# A nanobody against the strand and helix face of an acylphosphatase

This site on *Pseudomonas aeruginosa* acylphosphatase mixes small nonpolar side chains and backbone groups with glutamates and arginines. A binder must cover the nonpolar surface while compensating any polar group it takes away from water.

Target: MARICLHAYVGGRVQGVGFRQATREEADRLELDGWVRNLDDGRVEVVWEGEEDRAKALERWLGRGPRHAEVSAVEVEQMPLQGIAGFVVRR

Starting nanobody: QLQLVESGGGLVQAGGSMRLSCAASRNIKNLLVGWHRQAPGKQRELVAKIWFGYPTYADSVKGRFTISRDNTKNTVYLQMNSLKVEDTAVYYCAAYSAFKNEEYWGQGTQVTVSS

In silico complex, binder last:
């Protein structure tokens, strides 16, 4: 299957609710590389890459997030492969 | 740049059903779209949201309301069944551009449930 890279912003009550850790755990389960970070304006930013079906599974998950998150906004775009190894929480 | 127009509201007896529509002025398949409501004297609250084909509901409406979308018509629906007087509110369709950090709201449609 084709390898793709996706980029998203996530808005809502998404900081301080374990969102970054939960995203890392879900990405690890799906065998995706990339990173997640909090933005100063309250959004969460995610970049991930891997097999298309697994990358799309994380895309779908971002609309829910972890139990205590309240996701009110998600927007996703495809971008060129970044060559990232592993999935990390970033500054 | 994105316009949302709600329709389908009105007066309905308790226990009845109603379907709301939210027509978008452009393709919204990559956006999270939600229905919100505001009863008199209360804060606006999320009722349901849909991300692609995956809905999420407020606890107060689970099992009674269904959100869906038809991307060929750029339209999101809220099917409301088993309506209660406490469902009386103005219902708003909303979408949010996470890239621009901007909200888009419709004008609202009144739903009134009489006992």
């Amino acid at each position: 299957m084709a390898r793709i890279c996706l980029h998203a912003y996530v808005g809502g009550r998404v900081q301080g609710v374990g969102f970054r850790q939960a995203t890392r755990e879900e990405a690890d389960r799906l065998e995706l590389d990339g990173w997640v970070r909090n933005l100063d304006d309250g959004r969460v930013e995610v970049v991930w890459e891997g097999e298309e079906d697994r990358a799309k599974a994380l895309e779908r998950w971002l609309g829910r997030g972890p139990r205590h998150a309240e996701v009110s906004a998600v927007e996703v775009e495809q971008m060129p492969l970044q060559g990232i190894a592993g999935f990390v929480v970033r500054r | 740049q994105l316009q949302l127009v709600e329709s389908g509201g009105g007066l309905v007896q308790a226990g009845g059903s109603m379907r709301l529509s939210c027509a978008a002025s452009r393709n919204i398949k990559n956006l999270l779209v939600g229905w919100h409501r505001q009863a008199p004297g209360k804060q606006r609250e999320l009722v349901a949201k849909i991300w692609f084909g995956y809905p999420t509901y407020a606890d107060s409406v689970k099992g009674r309301f269904t959100i869906s979308r038809d991307n060929t018509k750029n339209t999101v629906y809220l099917q409301m069944n088993s309506l209660k007087v406490e469902d009386t509110a103005v219902y708003y369709c909303a979408a949010y551009s996470a890239f621009k950090n901007e909200e888009y709201w419709g004008q609202g449609t009144q739903v009134t449930v009489s006992s």

All structures and binding effects here are computed, and none is measured in a laboratory. Numbering is sequential along each chain, with no antibody scheme, and residues belong to the nanobody unless marked as the target's. Each edit is made on the incumbent, the best design so far.

## CDR3 at the strands

Trial 1. N101 rests against target R43. Is N101→D predicted to hold the target more firmly than the incumbent does?

Result: No, less firmly. No reliable pose emerges to explain why an acid beside an arginine fails to help.

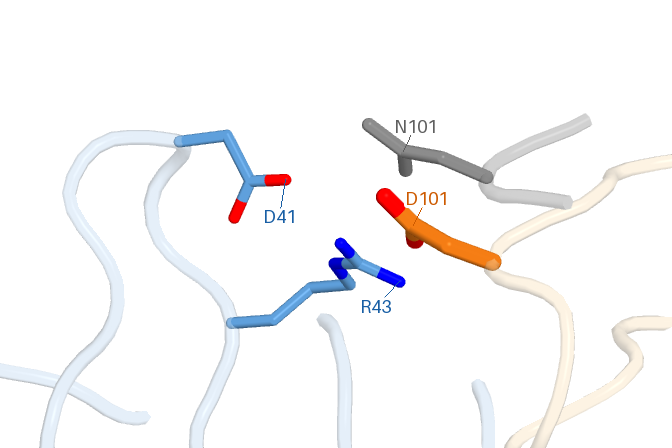
N101→D overlaid on the earlier pose near target D41 and R43, with the old side chain gray, the new orange and target residues blue. Dashes in these pictures mark polar contacts in a single prediction; a bond that most other predictions lack is treated as absent in the text.

Trial 2. A98 touches target Y9, A73, V74 and E75, and its backbone hydrogen-bonds to target R43 and E75. How does A98→P change predicted affinity?

Result: It falls, and the pose is uncertain. Proline lacks an amide hydrogen and may disrupt the backbone bonding.

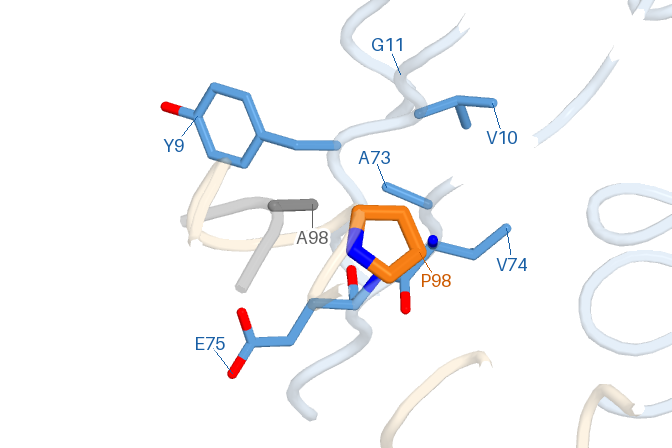
A98→P overlaid on the earlier pose near target Y9, A73 and E75.

## CDR2 and the contacts with target E75

Trial 3. K49 in CDR2 hydrogen-bonds to the backbone of target V71. Is K49→N a predicted gain in affinity?

Result: No, it reduces predicted affinity. Its contacts are unresolved, but asparagine may be too short to reach that backbone.

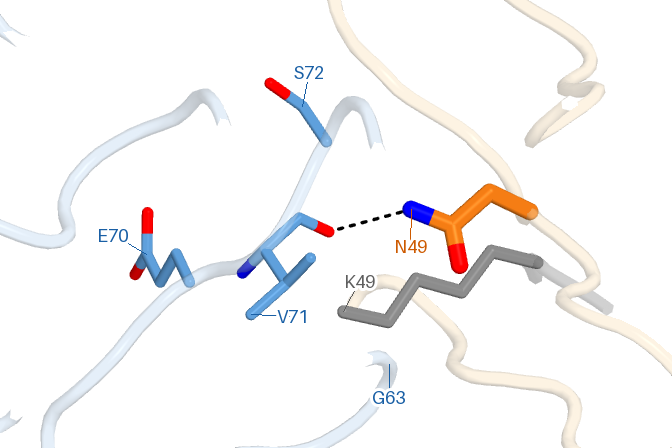
K49→N near target G63, V71 and S72.

Trial 4. Y54 lies against target R60 and hydrogen-bonds to it. Would Y54→E alter modelled binding?

Result: Essentially no, so Y54 stays. Glutamate still touches target R60 and forms a salt bridge with target R64, perhaps offsetting the lost hydrogen bond.

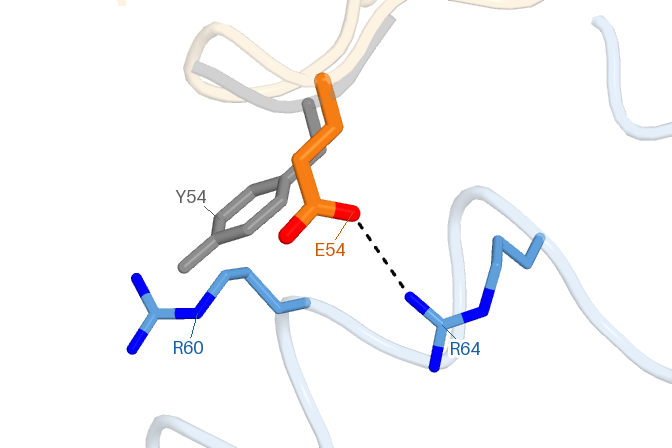
Y54→E near target R60 and R64.

Trial 5. S97 in CDR3 hydrogen-bonds to target E75. Is predicted binding with S97→G better, worse or the same?

Result: Worse, with no dependable pose. Glycine removes the hydroxyl and probably loosens the loop.

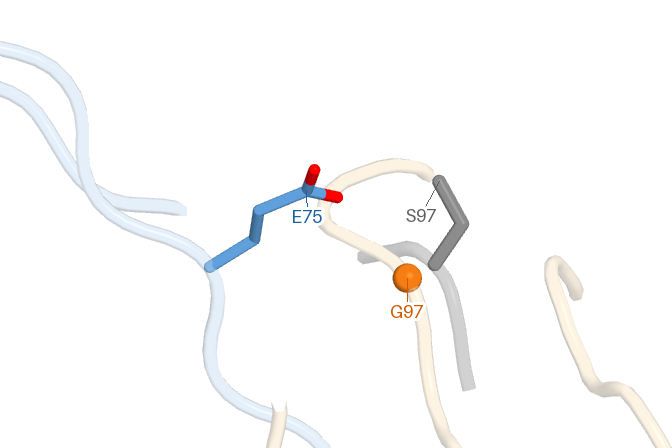
S97→G overlaid on the earlier pose near target E75.

Trial 6. K49 reaches the backbone of target V71. Is K49→V expected to grip the target more firmly?

Result: No, less firmly, and its placement is unclear. Valine's side chain cannot hydrogen-bond, and both replacements suggest that lysine's long polar reach matters.

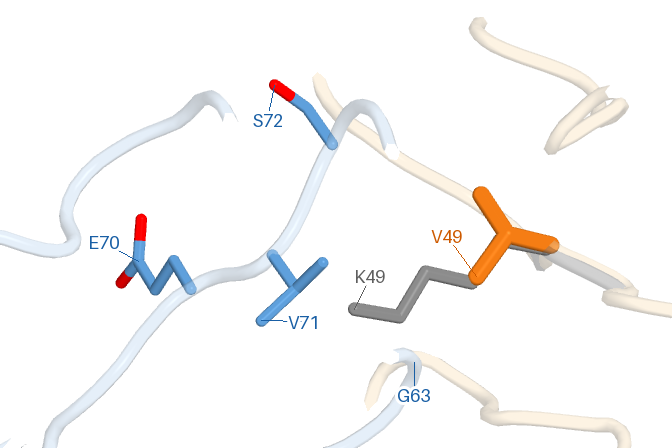
K49→V overlaid on the earlier pose near target G63 and V71.

Trial 7. L31 in CDR1 leans on target E75. What does L31→F do to predicted affinity?

Result: It falls. The rigid ring may fit less well than leucine, though no trustworthy pose confirms this.

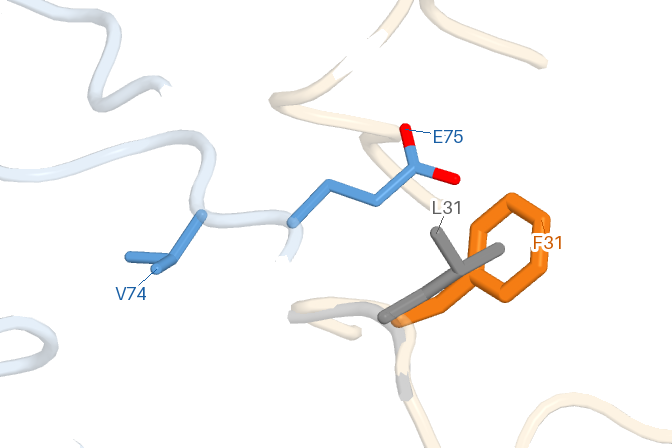
L31→F overlaid on the earlier pose near target V74 and E75.

## CDR2 at the helix

Trial 8. F52 sits against target E59. Does F52→D bring a gain in predicted affinity?

Result: Yes, it improves, and D52 is carried forward. Aspartate contacts target R60 and forms a salt bridge with it, while F99 gains a contact with target A8. Charge pairing probably suits this polar helix better than a nonpolar ring does.

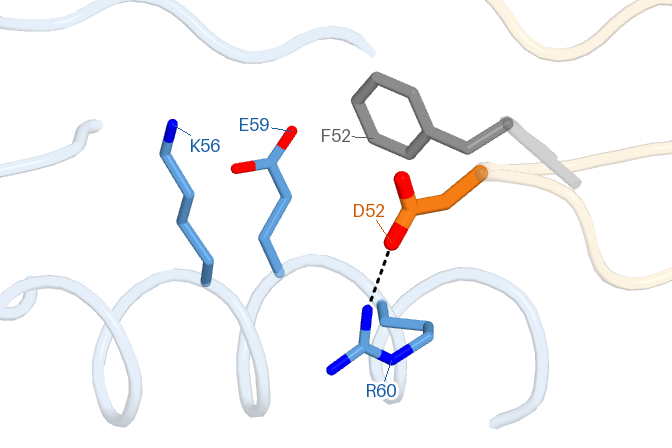
F52→D near target K56, E59 and R60.

## CDR1 and CDR3 along the strands

Trial 9. L32 now touches target V71, S72 and A73. Would L32→I make any difference to modelled binding?

Result: Yes, it becomes far weaker. There is no credible pose to explain so large an effect, though branching nearer the backbone could spoil a close fit.

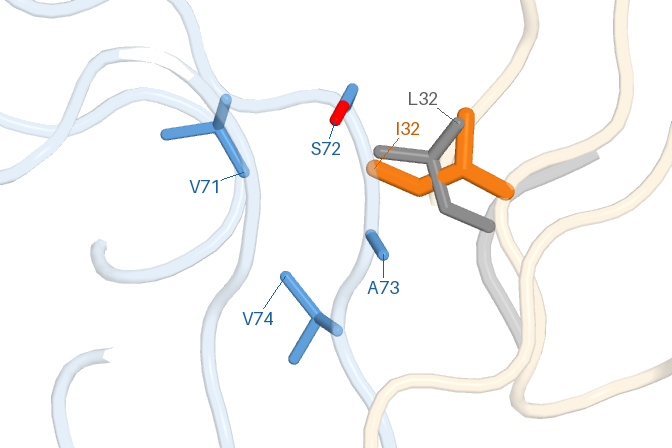
L32→I near target V71, S72 and A73.

Trial 10. A98 nestles among target Y9, A73, V74 and E75. Is A98→F predicted to bind better, worse or the same?

Result: Far worse, with no settled pose. The ring probably overfills a space suited to a methyl group.

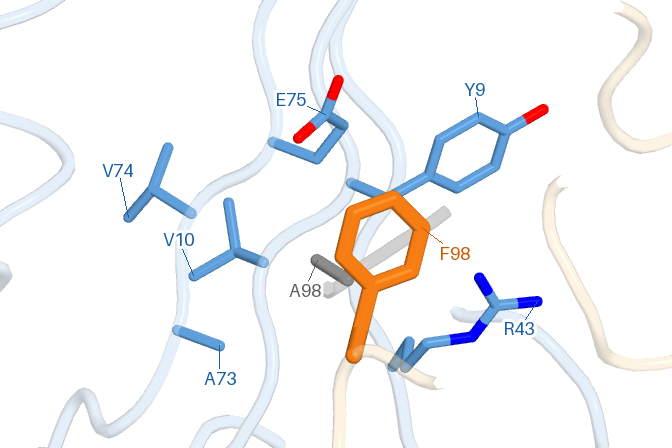
A98→F near target Y9, R43, A73 and E75.

Trial 11. Y96 lies against target S72 and A73. Does Y96→S give a firmer predicted hold?

Result: Yes, far firmer, and S96 joins D52 in the incumbent. Serine touches only target A73. K49 gains a hydrogen bond to the backbone of target G63, and F99 loses its contact with target A8. Removing the bulky ring may let the nanobody seat better.

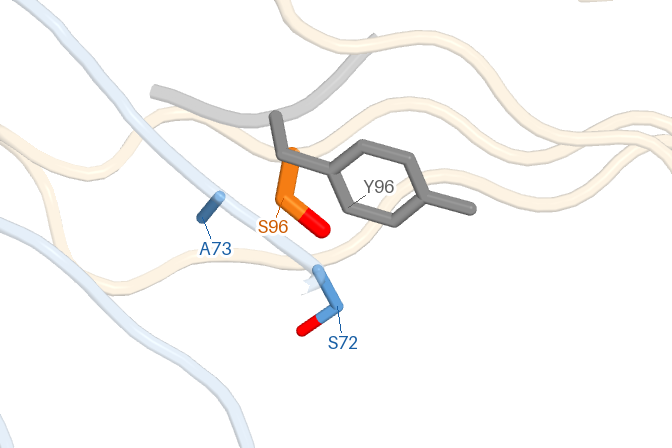
Y96→S near target S72 and A73.

Trial 12. L31 contacts target E75. How does predicted affinity respond to L31→K?

Result: It falls sharply, although lysine forms a salt bridge with target E75. The contacts do not explain the loss, but the bridge may not repay the cost of drawing charges out of water and giving up leucine's fit.

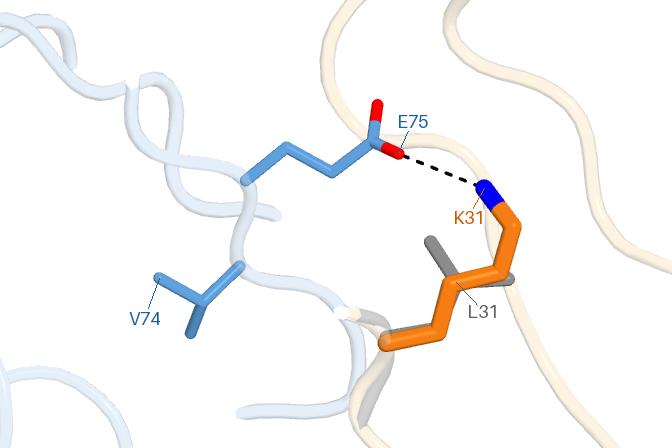
L31→K near target V74 and E75.

Trial 13. A98 sits against target Y9, A73, V74 and E75. Is A98→D an affinity gain in the predictions?

Result: No, it is a large loss, and the pose is unresolved. Aspartate probably brings both crowding and repulsion from target E75.

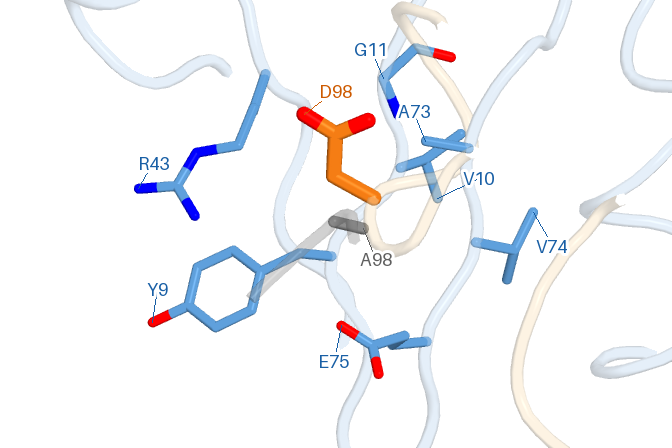
A98→D overlaid on the earlier pose near target Y9, R43 and E75.

Trial 14. A98 offers that same patch a methyl group. Would A98→G change computed binding?

Result: Yes, it becomes far weaker, with no reliable placement. Smallness alone seems insufficient, as the methyl may both fill space and steady the loop.

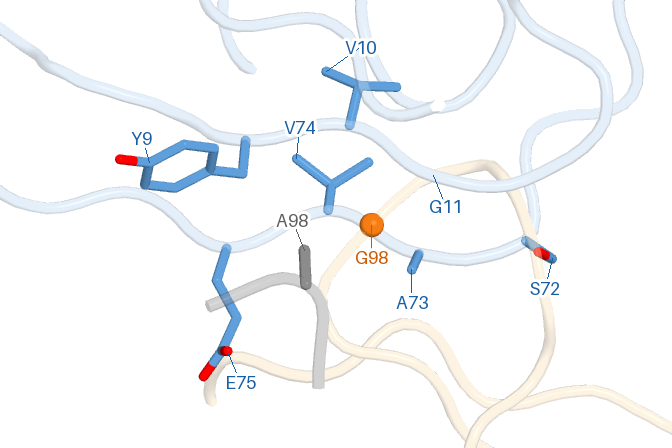
A98→G overlaid on the earlier pose near target Y9, A73 and E75.

Trial 15. A98 bonds through its backbone to target R43 and E75. Does A98→K leave predicted binding better, worse or the same?

Result: Far worse. Its contacts cannot be assigned, but a long, charged side chain is unlikely to fit alanine's space.

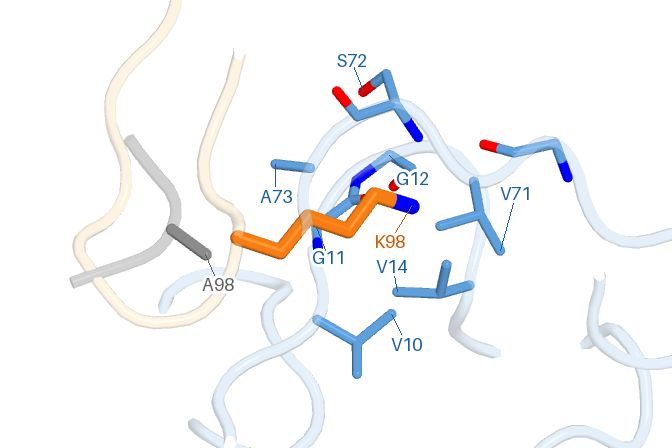
A98→K overlaid on the earlier pose near target V10, G11, V71 and A73.

## CDR3 beside target R43

Trial 16. N101 touches target R43. Is N101→W predicted to bind more firmly?

Result: No, less firmly. Tryptophan keeps that contact, adds one with target G11 and hydrogen-bonds to the backbone of target D41. These additions leave the decline unexplained.

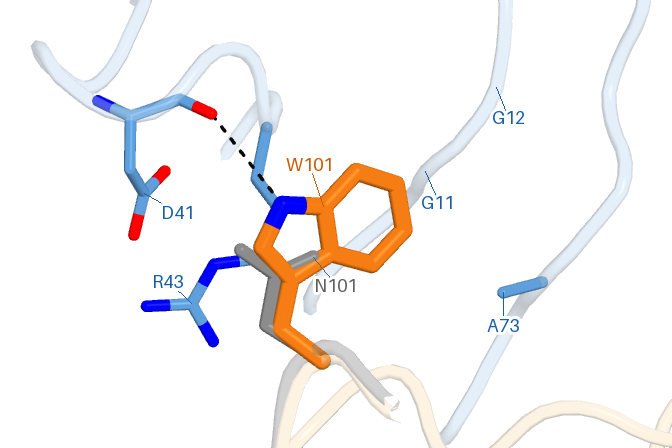
N101→W near target G11, D41 and R43.

Trial 17. N101 places a small polar side chain by target R43. What happens to predicted affinity with N101→V?

Result: It falls steeply, and no convincing pose emerges. Taken with aspartate and tryptophan, valine suggests that this position prefers a compact, neutral amide.

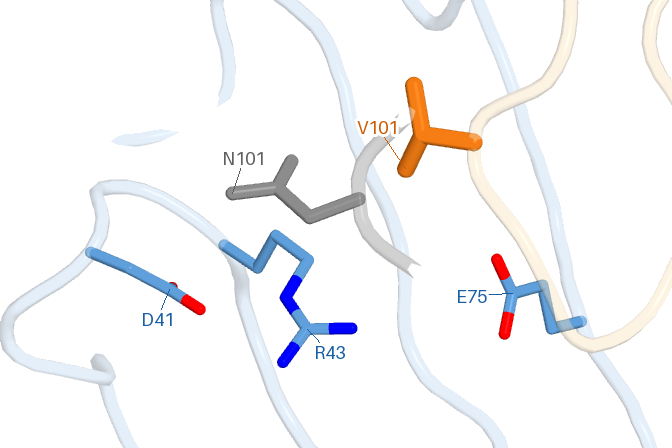
N101→V near target D41, R43 and E75.

## The whole interface

The best design in the series is F52→D + Y96→S. It is predicted to bind far better than the start, and its interface is modelled with confidence.

Final nanobody: QLQLVESGGGLVQAGGSMRLSCAASRNIKNLLVGWHRQAPGKQRELVAKIWDGYPTYADSVKGRFTISRDNTKNTVYLQMNSLKVEDTAVYYCAASSAFKNEEYWGQGTQVTVSS

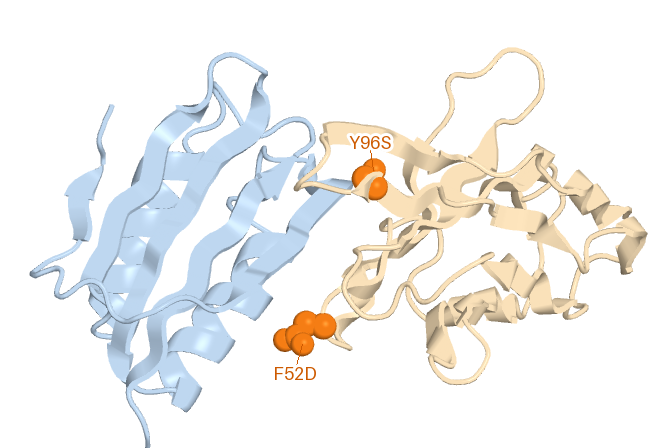
The final complex, with the target pale blue, the nanobody pale orange and the side chains from F52→D + Y96→S as orange spheres.

Along the target's strands, the predictions favor small CDR3 side chains: serine at 96, a hydroxyl at 97 for target E75, and alanine at 98, where every replacement tried fares worse. The backbones of A98 and F99 bond to target R43 and E75. Leucine is preferred at 31 and 32, and asparagine at 101.

Around the helix, they favor aspartate at 52 to pair with target R60, despite the like charge of target E59 nearby, and lysine at 49 to reach the backbones of target G63 and V71. Position 54 accepts tyrosine or glutamate in the starting design. The rings of W51, which spans helix and strand, and F99 cover the target broadly, though neither is tested by an edit.

The predictions argue against bulk at 96 or 98, glycine at 97 or 98, and a shorter side chain at 49. They also caution against judging an edit by its new contacts, since a new salt bridge accompanies a gain at 52, no real change at 54 and a large loss at 31.